Client: The site on my target, an HTH cro/C1-type domain-containing protein, mixes greasy helical side chains with small serines, loop backbone and several charges. How does a nanobody cover the hydrocarbon while accommodating the polar groups?

The target sequence is: MNHTELKALRRFFFLDIVDAANLIAGVSARTWQRYEKGTVTIHKDVVEKINKLKQERKEILKKLSAGEVVNINVTAERNEQELTKILISSVSAELIAKS

The starting nanobody is: QVQLQESGGGLVQAGGSLRLSCAASGRTSNIYAMGWFRQAPGKEREFVTAIHWEFGYTNYADSVKGRFTISRDNAKNTAYLQMNSLKPEDTAVYYCAGLEIVGGPERRRHVYWGQGTQVTVSS

Computed backbone of the complex, before any changes:
Amino acid sequence: MNHTELKALRRFFFLDIVDAANLIAGVSARTWQRYEKGTVTIHKDVVEKINKLKQERKEILKKLSAGEVVNINVTAERNEQELTKILISSVSAELIAKS
Amino acid sequence: QVQLQESGGGLVQAGGSLRLSCAASGRTSNIYAMGWFRQAPGKEREFVTAIHWEFGYTNYADSVKGRFTISRDNAKNTAYLQMNSLKPEDTAVYYCAGLEIVGGPERRRHVYWGQGTQVTVSS
């Protein structure tokens, strides 16, 4: 994953830099900006988390496209719950736009 | 069936503010999300913002972040768009949209659109 792909995926998820830094990586906004500029190597854990979010979003899109409600796992960690809400919202916007 | 009615559009000078409302009526129990889209003359309709109906989580297009705020009042089945620091580039017809998800055996997904409200920002 390169810095251009990272930026594109963050925007695709409807994440601002502060939320992406906090929820995905647990880093400062400045560190995340350096990832997107390509001046700092993207940490392996960040790449892995992004790949998991991509897969989760695909599953949410599949369910909502089929008319299935997607629920939040209330036993998950707060950051995971927030990321799922963000993904649901980005998919919802996509489904409205395609109508 | 769901009907969406926008209000609050109009003419405003650059730097000004407007508040749009979108009232949903009819069979509103399955509204999953509401959003605002806009279309300027000669351009494609673009996403502005959305809110998840139950959880209240919001998303914004980069062009409006920090200036626009979406909110909702679930008891009134109404979404609001507070538009501050308006620019001539914000001139467009603003459309409210609602995503319906009906789970269970029906498994229906449908999008309802309002008729749009004109927002004009003059220099």

Consultant: At the start, binder Leu99 in CDR3 and framework residues Phe37 and Trp113 gather around target Ile96. Binder Ile101 meets the target loop around Gly67, while CDR2 lies against target Lys85, Ile86 and Ser89. All structures and outcomes here are computed rather than measured, so they may be mistaken. Every substitution is in the binder, numbered sequentially along the chain, and each mutant is compared with the baseline, the best design so far.

Client: What happens with L99V and G103E, both in CDR3?

Consultant: This mutant scores far below the baseline. Binder Leu99 rests on target Ser92, Leu95 and Ile96, while Gly103 skims the target loop. Valine may reach too little, or glutamate may crowd the loop, but the mutant has no reliable bound structure to settle it.

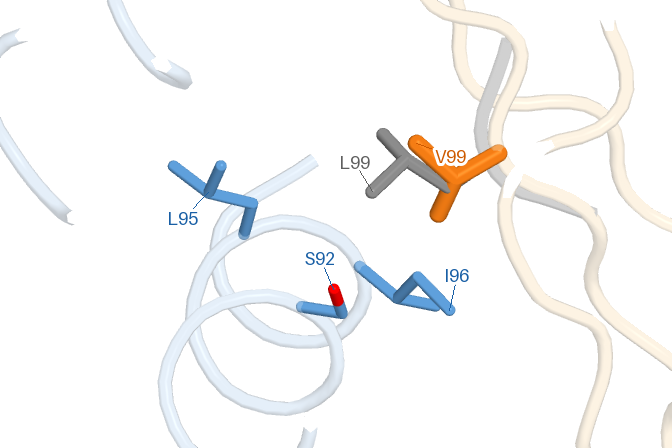
L99V overlaid on the earlier pose, with the old side chain gray, the new one orange, and target Ser92, Leu95 and Ile96 blue. The close-ups each come from a single predicted structure, whose polar contacts are dashed; the description keeps to bonds found in a majority of the models.

Client: And N59V in CDR2 with A97L in CDR3?

Consultant: The pair is predicted to be very damaging. Binder Asn59 touches target Phe14 and makes a hydrogen bond to target Ser89 that a valine side chain cannot. Binder Ala97 only grazes target Ile96, and leucine might not fit there. With the mutant's placement uncertain, either could be responsible.

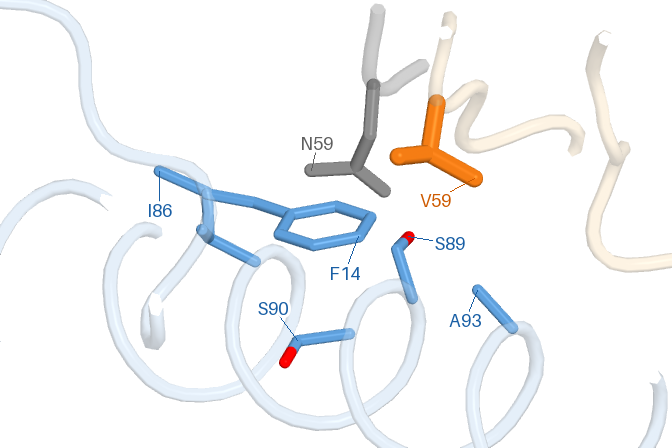
N59V with target Phe14, Ile86, Ser89 and Ala93.

Client: How about A33G in CDR1?

Consultant: By the model, it is much less likely to bind. Binder Ala33 just brushes target Ser92, and no dependable pose emerges with glycine. That faint contact hardly explains the drop, though glycine could loosen the loop.

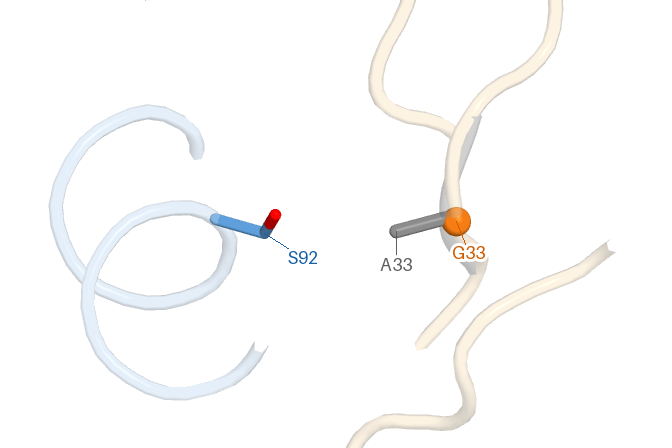
A33G overlaid on the earlier pose beside target Ser92.

Client: What about Y32G, next door?

Consultant: It scores about level, and the baseline stays. Binder Tyr32 lies against target Leu64 and Ile88 and hydrogen-bonds to the target Val70 backbone, whereas glycine holds no lasting contact. Binder Phe47 also loses its packing, but His52, Phe55 and Tyr57 gain contacts with target Ser89, Ile88 and Glu82, respectively, which may compensate.

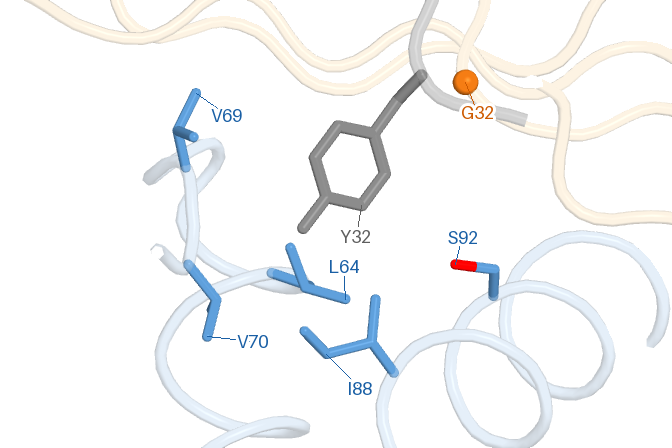
Y32G with target Leu64, Val70 and Ile88.

Client: How does A33F fare?

Consultant: It scores above the baseline and is carried forward. Where alanine hardly reaches the target, the ring presses against target Ser89 and Ser92. Small side chains on a helix can leave room for a broad ring, which plausibly explains the gain. Elsewhere, binder Lys65 gains a salt bridge to target Asp16, and binder Phe55 leaves target Lys85.

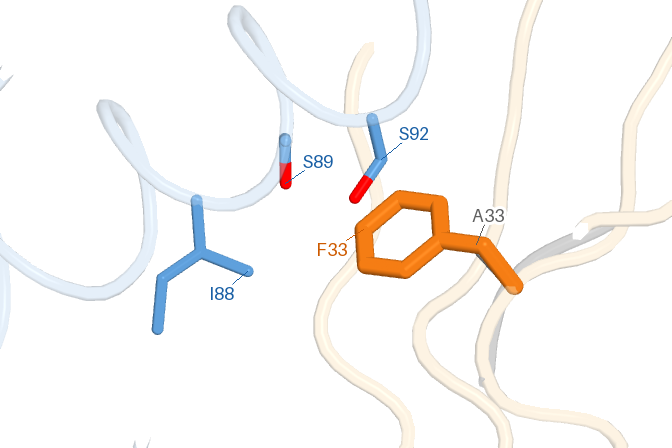
A33F with target Ile88, Ser89 and Ser92.

Client: What of F55D in CDR2 with R109K in CDR3?

Consultant: The model finds this mutant more likely to bind, so it becomes the baseline. Position 55 trades packing on target Ile72 for a light touch on target Lys85, whose charge should suit aspartate. Binder Lys109 keeps arginine's packing on target Ser65 and Leu95 but loses its hydrogen bond to the Ser65 backbone. Binder Tyr57 also gains packing and a hydrogen bond with target Glu82. Neither substitution can be credited alone.

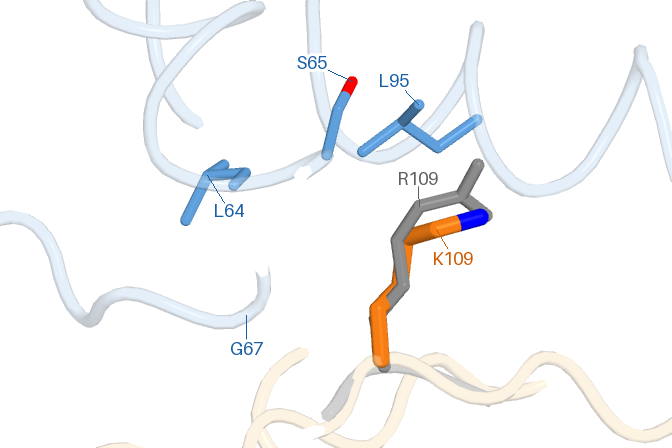
R109K with target Leu64, Ser65 and Leu95.

Client: And I101F in CDR3?

Consultant: That scores below the baseline. Binder Ile101 fits against target Leu64, Gly67, Glu68 and Val69, and the ring keeps all but Glu68. Binder Tyr32 and His52 gain contacts, while Phe37 loses target Ala97. Perhaps a branched aliphatic chain matches this loop better than a flat ring.

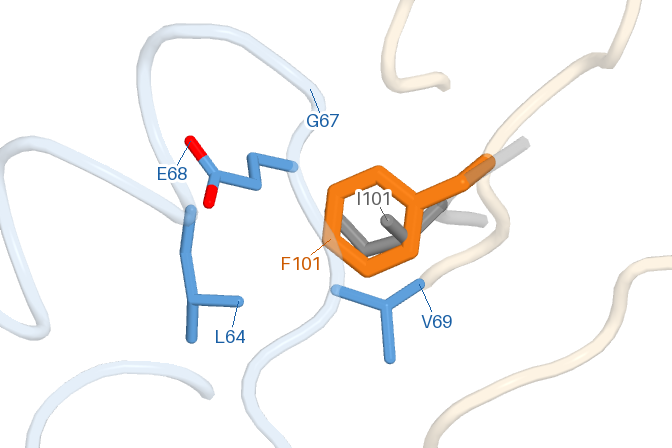
I101F with target Leu64, Gly67, Glu68 and Val69.

Client: What does I101N do alongside R107N, also in CDR3?

Consultant: The prediction is severe damage. Binder Asn101 only skims target Gly67 and Val69, giving up isoleucine's packing. Position 107 exchanges packing on target Gly67 and a salt bridge with target Glu68 for a hydrogen bond to the target Ala66 backbone. Binder Tyr57 also loses target Glu82. Lost burial and lost charge pairing may both contribute.

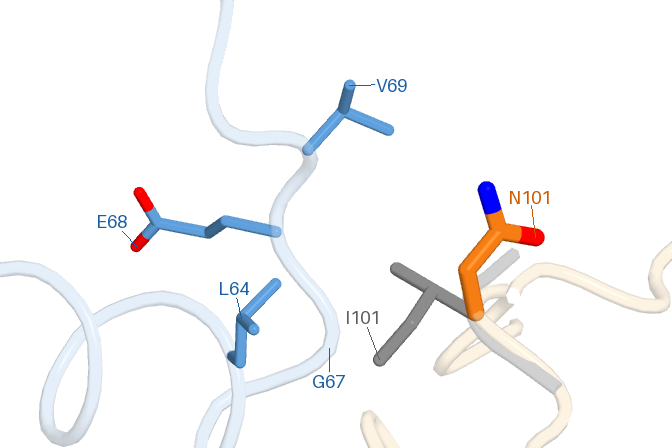
I101N with target Leu64, Gly67, Glu68 and Val69.

Client: How about G98Q with V102I, in the same loop?

Consultant: This mutant scores above the baseline, and both substitutions are kept. Position 98 grazes target Ile96 before and after, while position 102 goes from brushing target Gly67 to no persistent contact. These contacts do not explain the gain; an effect on loop shape is one possibility.

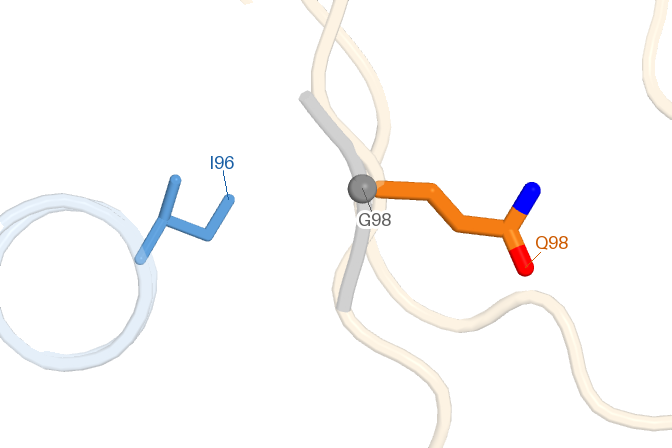
G98Q beside target Ile96.

Client: What happens with the reversal F33A?

Consultant: Binding becomes far less likely, by the model. In this baseline, binder Phe33 spans target Ser89, Ser92, Ala93 and Ile96, and with alanine the nanobody cannot be placed reliably. This single substitution suggests that the ring is now a central anchor.

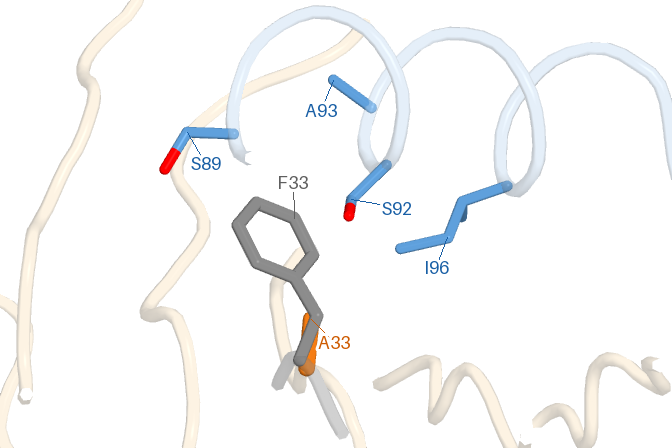
F33A with target Ser89, Ser92, Ala93 and Ile96.

Client: And F33P with K109R?

Consultant: Together they score far below the baseline. Proline keeps target Ser89 and Ser92 but misses Ala93 and Ile96. Arginine retains target Leu95 and swaps packing on Ser65 for a hydrogen bond to the target Leu64 backbone. Binder Tyr32 and Tyr57 lose their hydrogen bonds, and Asp55 comes near the like-charged target Glu82. The interface seems to shift unfavorably, despite new packing by binder Ile31.

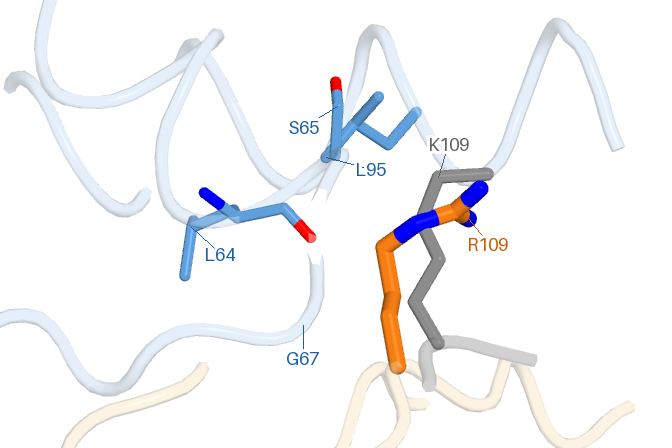
K109R with target Leu64, Ser65 and Leu95.

Client: What if F33A is combined with L99V?

Consultant: That is predicted to be highly damaging. Binder Phe33 and Leu99 both cover target Ser92 and Ile96, and shortening them leaves no trustworthy pose. F33A alone already causes a large drop, so valine's share is unknown.

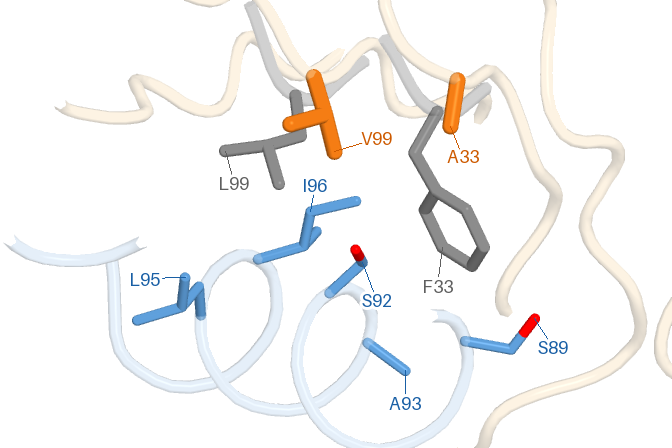
F33A and L99V overlaid on the earlier pose, with target Ser89, Ser92, Leu95 and Ile96.

Client: How do D55F and R107H fare?

Consultant: They score far below the baseline. Binder Asp55 and Arg107 form salt bridges with target Lys85 and Glu68, respectively. Phenylalanine finds no stable contact, and histidine, mostly uncharged at neutral pH, merely rests against Glu68. Binder Tyr57 also loses target Glu82 and Ile86. The charge pairs probably matter, though their effects are not separated.

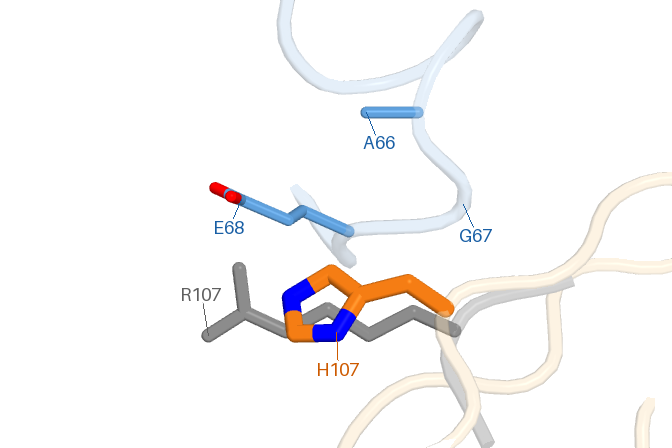
R107H with target Ala66, Gly67 and Glu68.

Client: What about Y32S with K109M?

Consultant: The model makes this mutant much less likely to bind. Serine loses tyrosine's packing and its bond to the target Val70 backbone, while methionine only brushes target Ser65 and Leu95, where lysine packs. Binder Phe33 and Ala97 also slip off target Ile96. Since Y32G is tolerated in the starting design, the cause may be methionine or a greater reliance on tyrosine in this baseline.

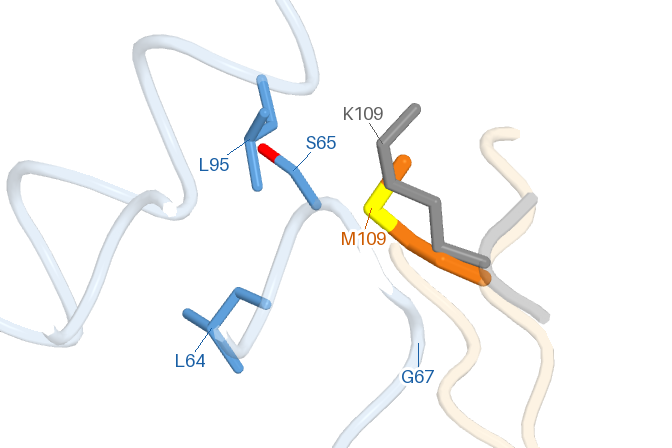
K109M with target Leu64, Ser65, Gly67 and Leu95.

Client: And F33N by itself?

Consultant: It scores far below the baseline. The ring's coverage from target Ser89 to Ile96 gives way to no convincing pose. An amide might look suited to serines, but this patch appears to favor a broad nonpolar surface.

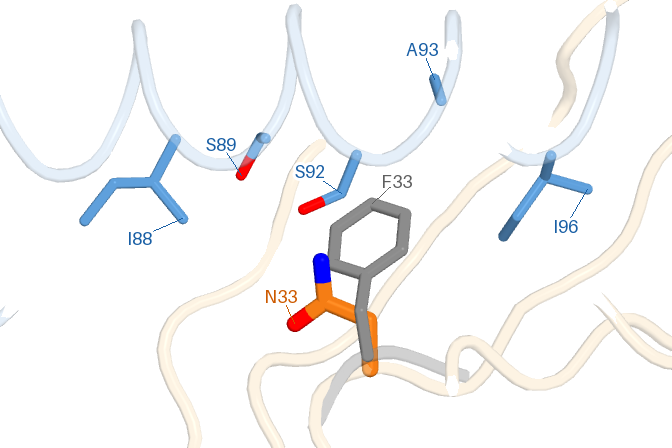
F33N overlaid on the earlier pose, with target Ser89, Ser92, Ala93 and Ile96.

Client: What do Y32A and K109Q give?

Consultant: They are predicted to be damaging. Alanine gives up tyrosine's contacts with target Leu64, Val70 and Ile88. Glutamine keeps target Ser65 but loses Leu95, perhaps because its hydrocarbon stretch is shorter than lysine's. Either loss could contribute.

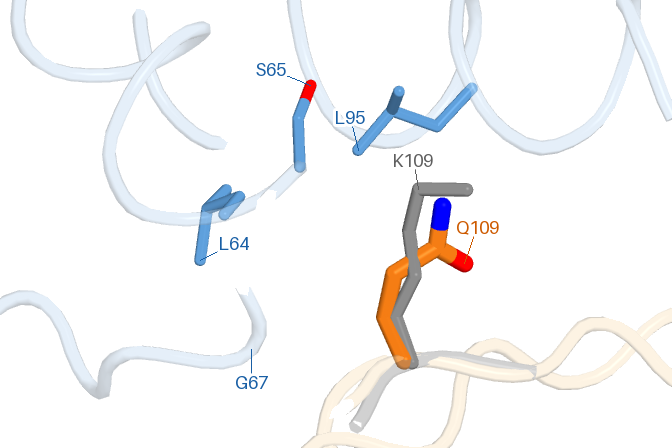
K109Q with target Ser65 and Leu95.

Client: How about Y57L in CDR2 with R107Y?

Consultant: This pair is far less likely to bind, by the model. Binder Tyr57 lies across target Glu82, Lys85 and Ile86, and Arg107 pairs with target Glu68. Leucine lacks the broad ring and tyrosine lacks the charge, but without a reliable pose these remain possible explanations.

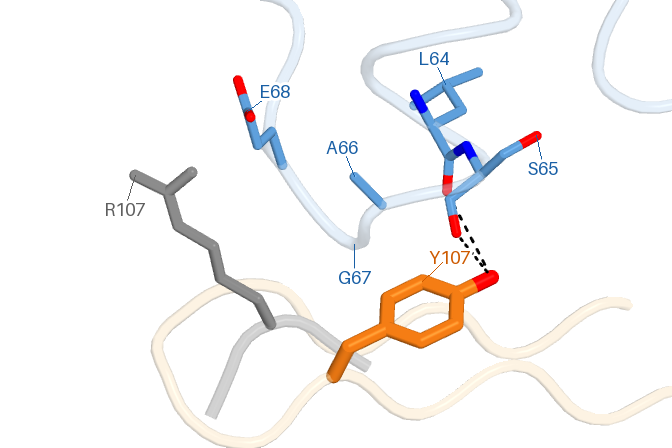
R107Y with target Ala66, Gly67 and Glu68.

Client: And Y57F with R108K in CDR3?

Consultant: The pair is predicted to be tolerated, scoring about the same, so the baseline stays. Phenylalanine loses the hydrogen bond to target Glu82 yet preserves packing on Glu82, Lys85 and Ile86. Either residue at binder position 108 only grazes target Ala66 and Gly67. The ring at 57 seems to matter more than its hydroxyl.

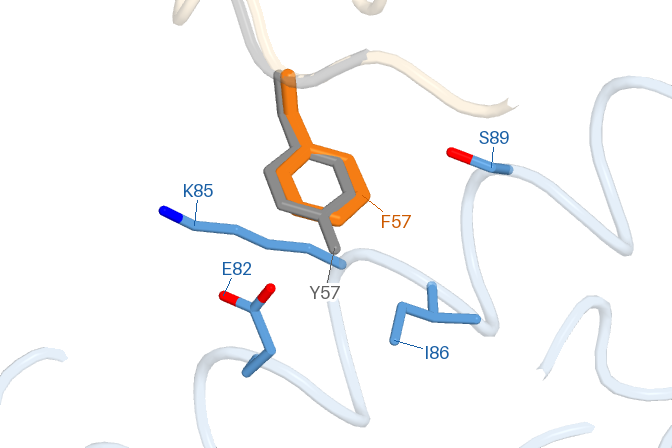
Y57F with target Glu82, Lys85 and Ile86.

Client: What happens with I101M and K109V?

Consultant: The mutant scores below the baseline. Methionine keeps isoleucine's contacts and adds target Glu68, while valine holds target Ser65 but loses Leu95. Binder Leu99 picks up that leucine, and Tyr32 gains target Val69 but loses its backbone hydrogen bond. The added packing apparently fails to offset the losses.

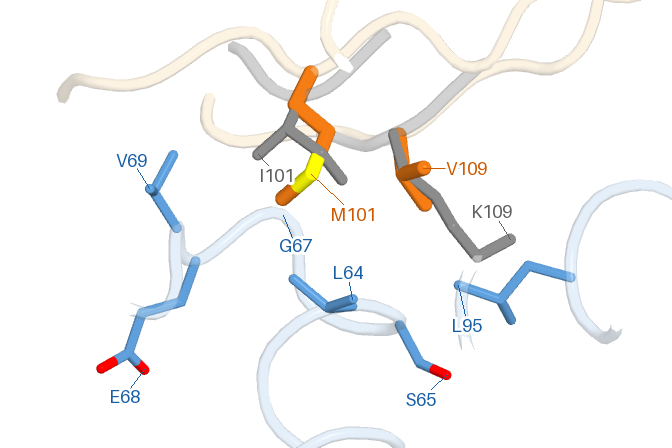
I101M and K109V with target Ser65, Glu68, Val69 and Leu95.

Client: Which design comes out best overall?

Consultant: The one carrying A33F, F55D, G98Q, V102I and R109K. It scores far above the start, and its interface is predicted with confidence.

Its sequence is: QVQLQESGGGLVQAGGSLRLSCAASGRTSNIYFMGWFRQAPGKEREFVTAIHWEDGYTNYADSVKGRFTISRDNAKNTAYLQMNSLKPEDTAVYYCAQLEIIGGPERRKHVYWGQGTQVTVSS

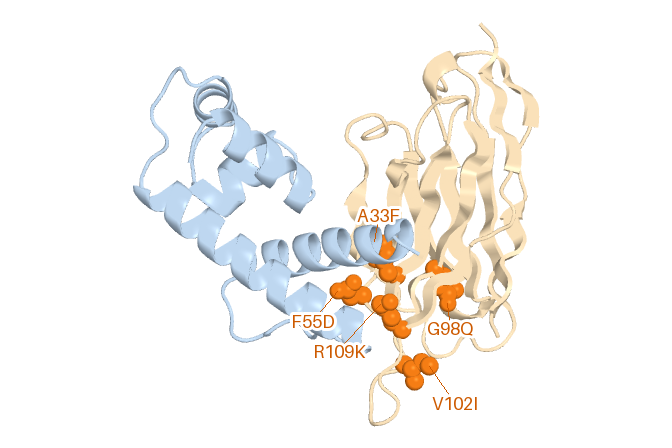
The final complex, with the target pale blue, the binder pale orange and side chains that differ from the start as orange spheres.

Client: So what does this target want from a binder?

Consultant: The predictions favor a nonpolar core over the target helix from Ser89 to Ile96. The clearest evidence is for phenylalanine at binder position 33, which shares target Ile96 with binder Phe37, Leu99, Val111 and Trp113. At binder position 101, isoleucine is favored over phenylalanine against target Leu64 and the adjoining loop. At 57 an aromatic ring appears suitable, with or without the hydroxyl.

Around that core, they favor complementary charges, with binder Asp55 facing target Lys85 and binder Arg107 facing target Glu68, plus the long chain of binder Lys109 reaching target Leu95. These preferences come from paired substitutions and are less certain, as are the individual roles of binder Tyr32, Gln98 and Ile102.

The changes to avoid, by the model, are a small or polar residue at 33, an aromatic ring at 101, and combinations that shorten the core side chains or remove the flanking salt bridges.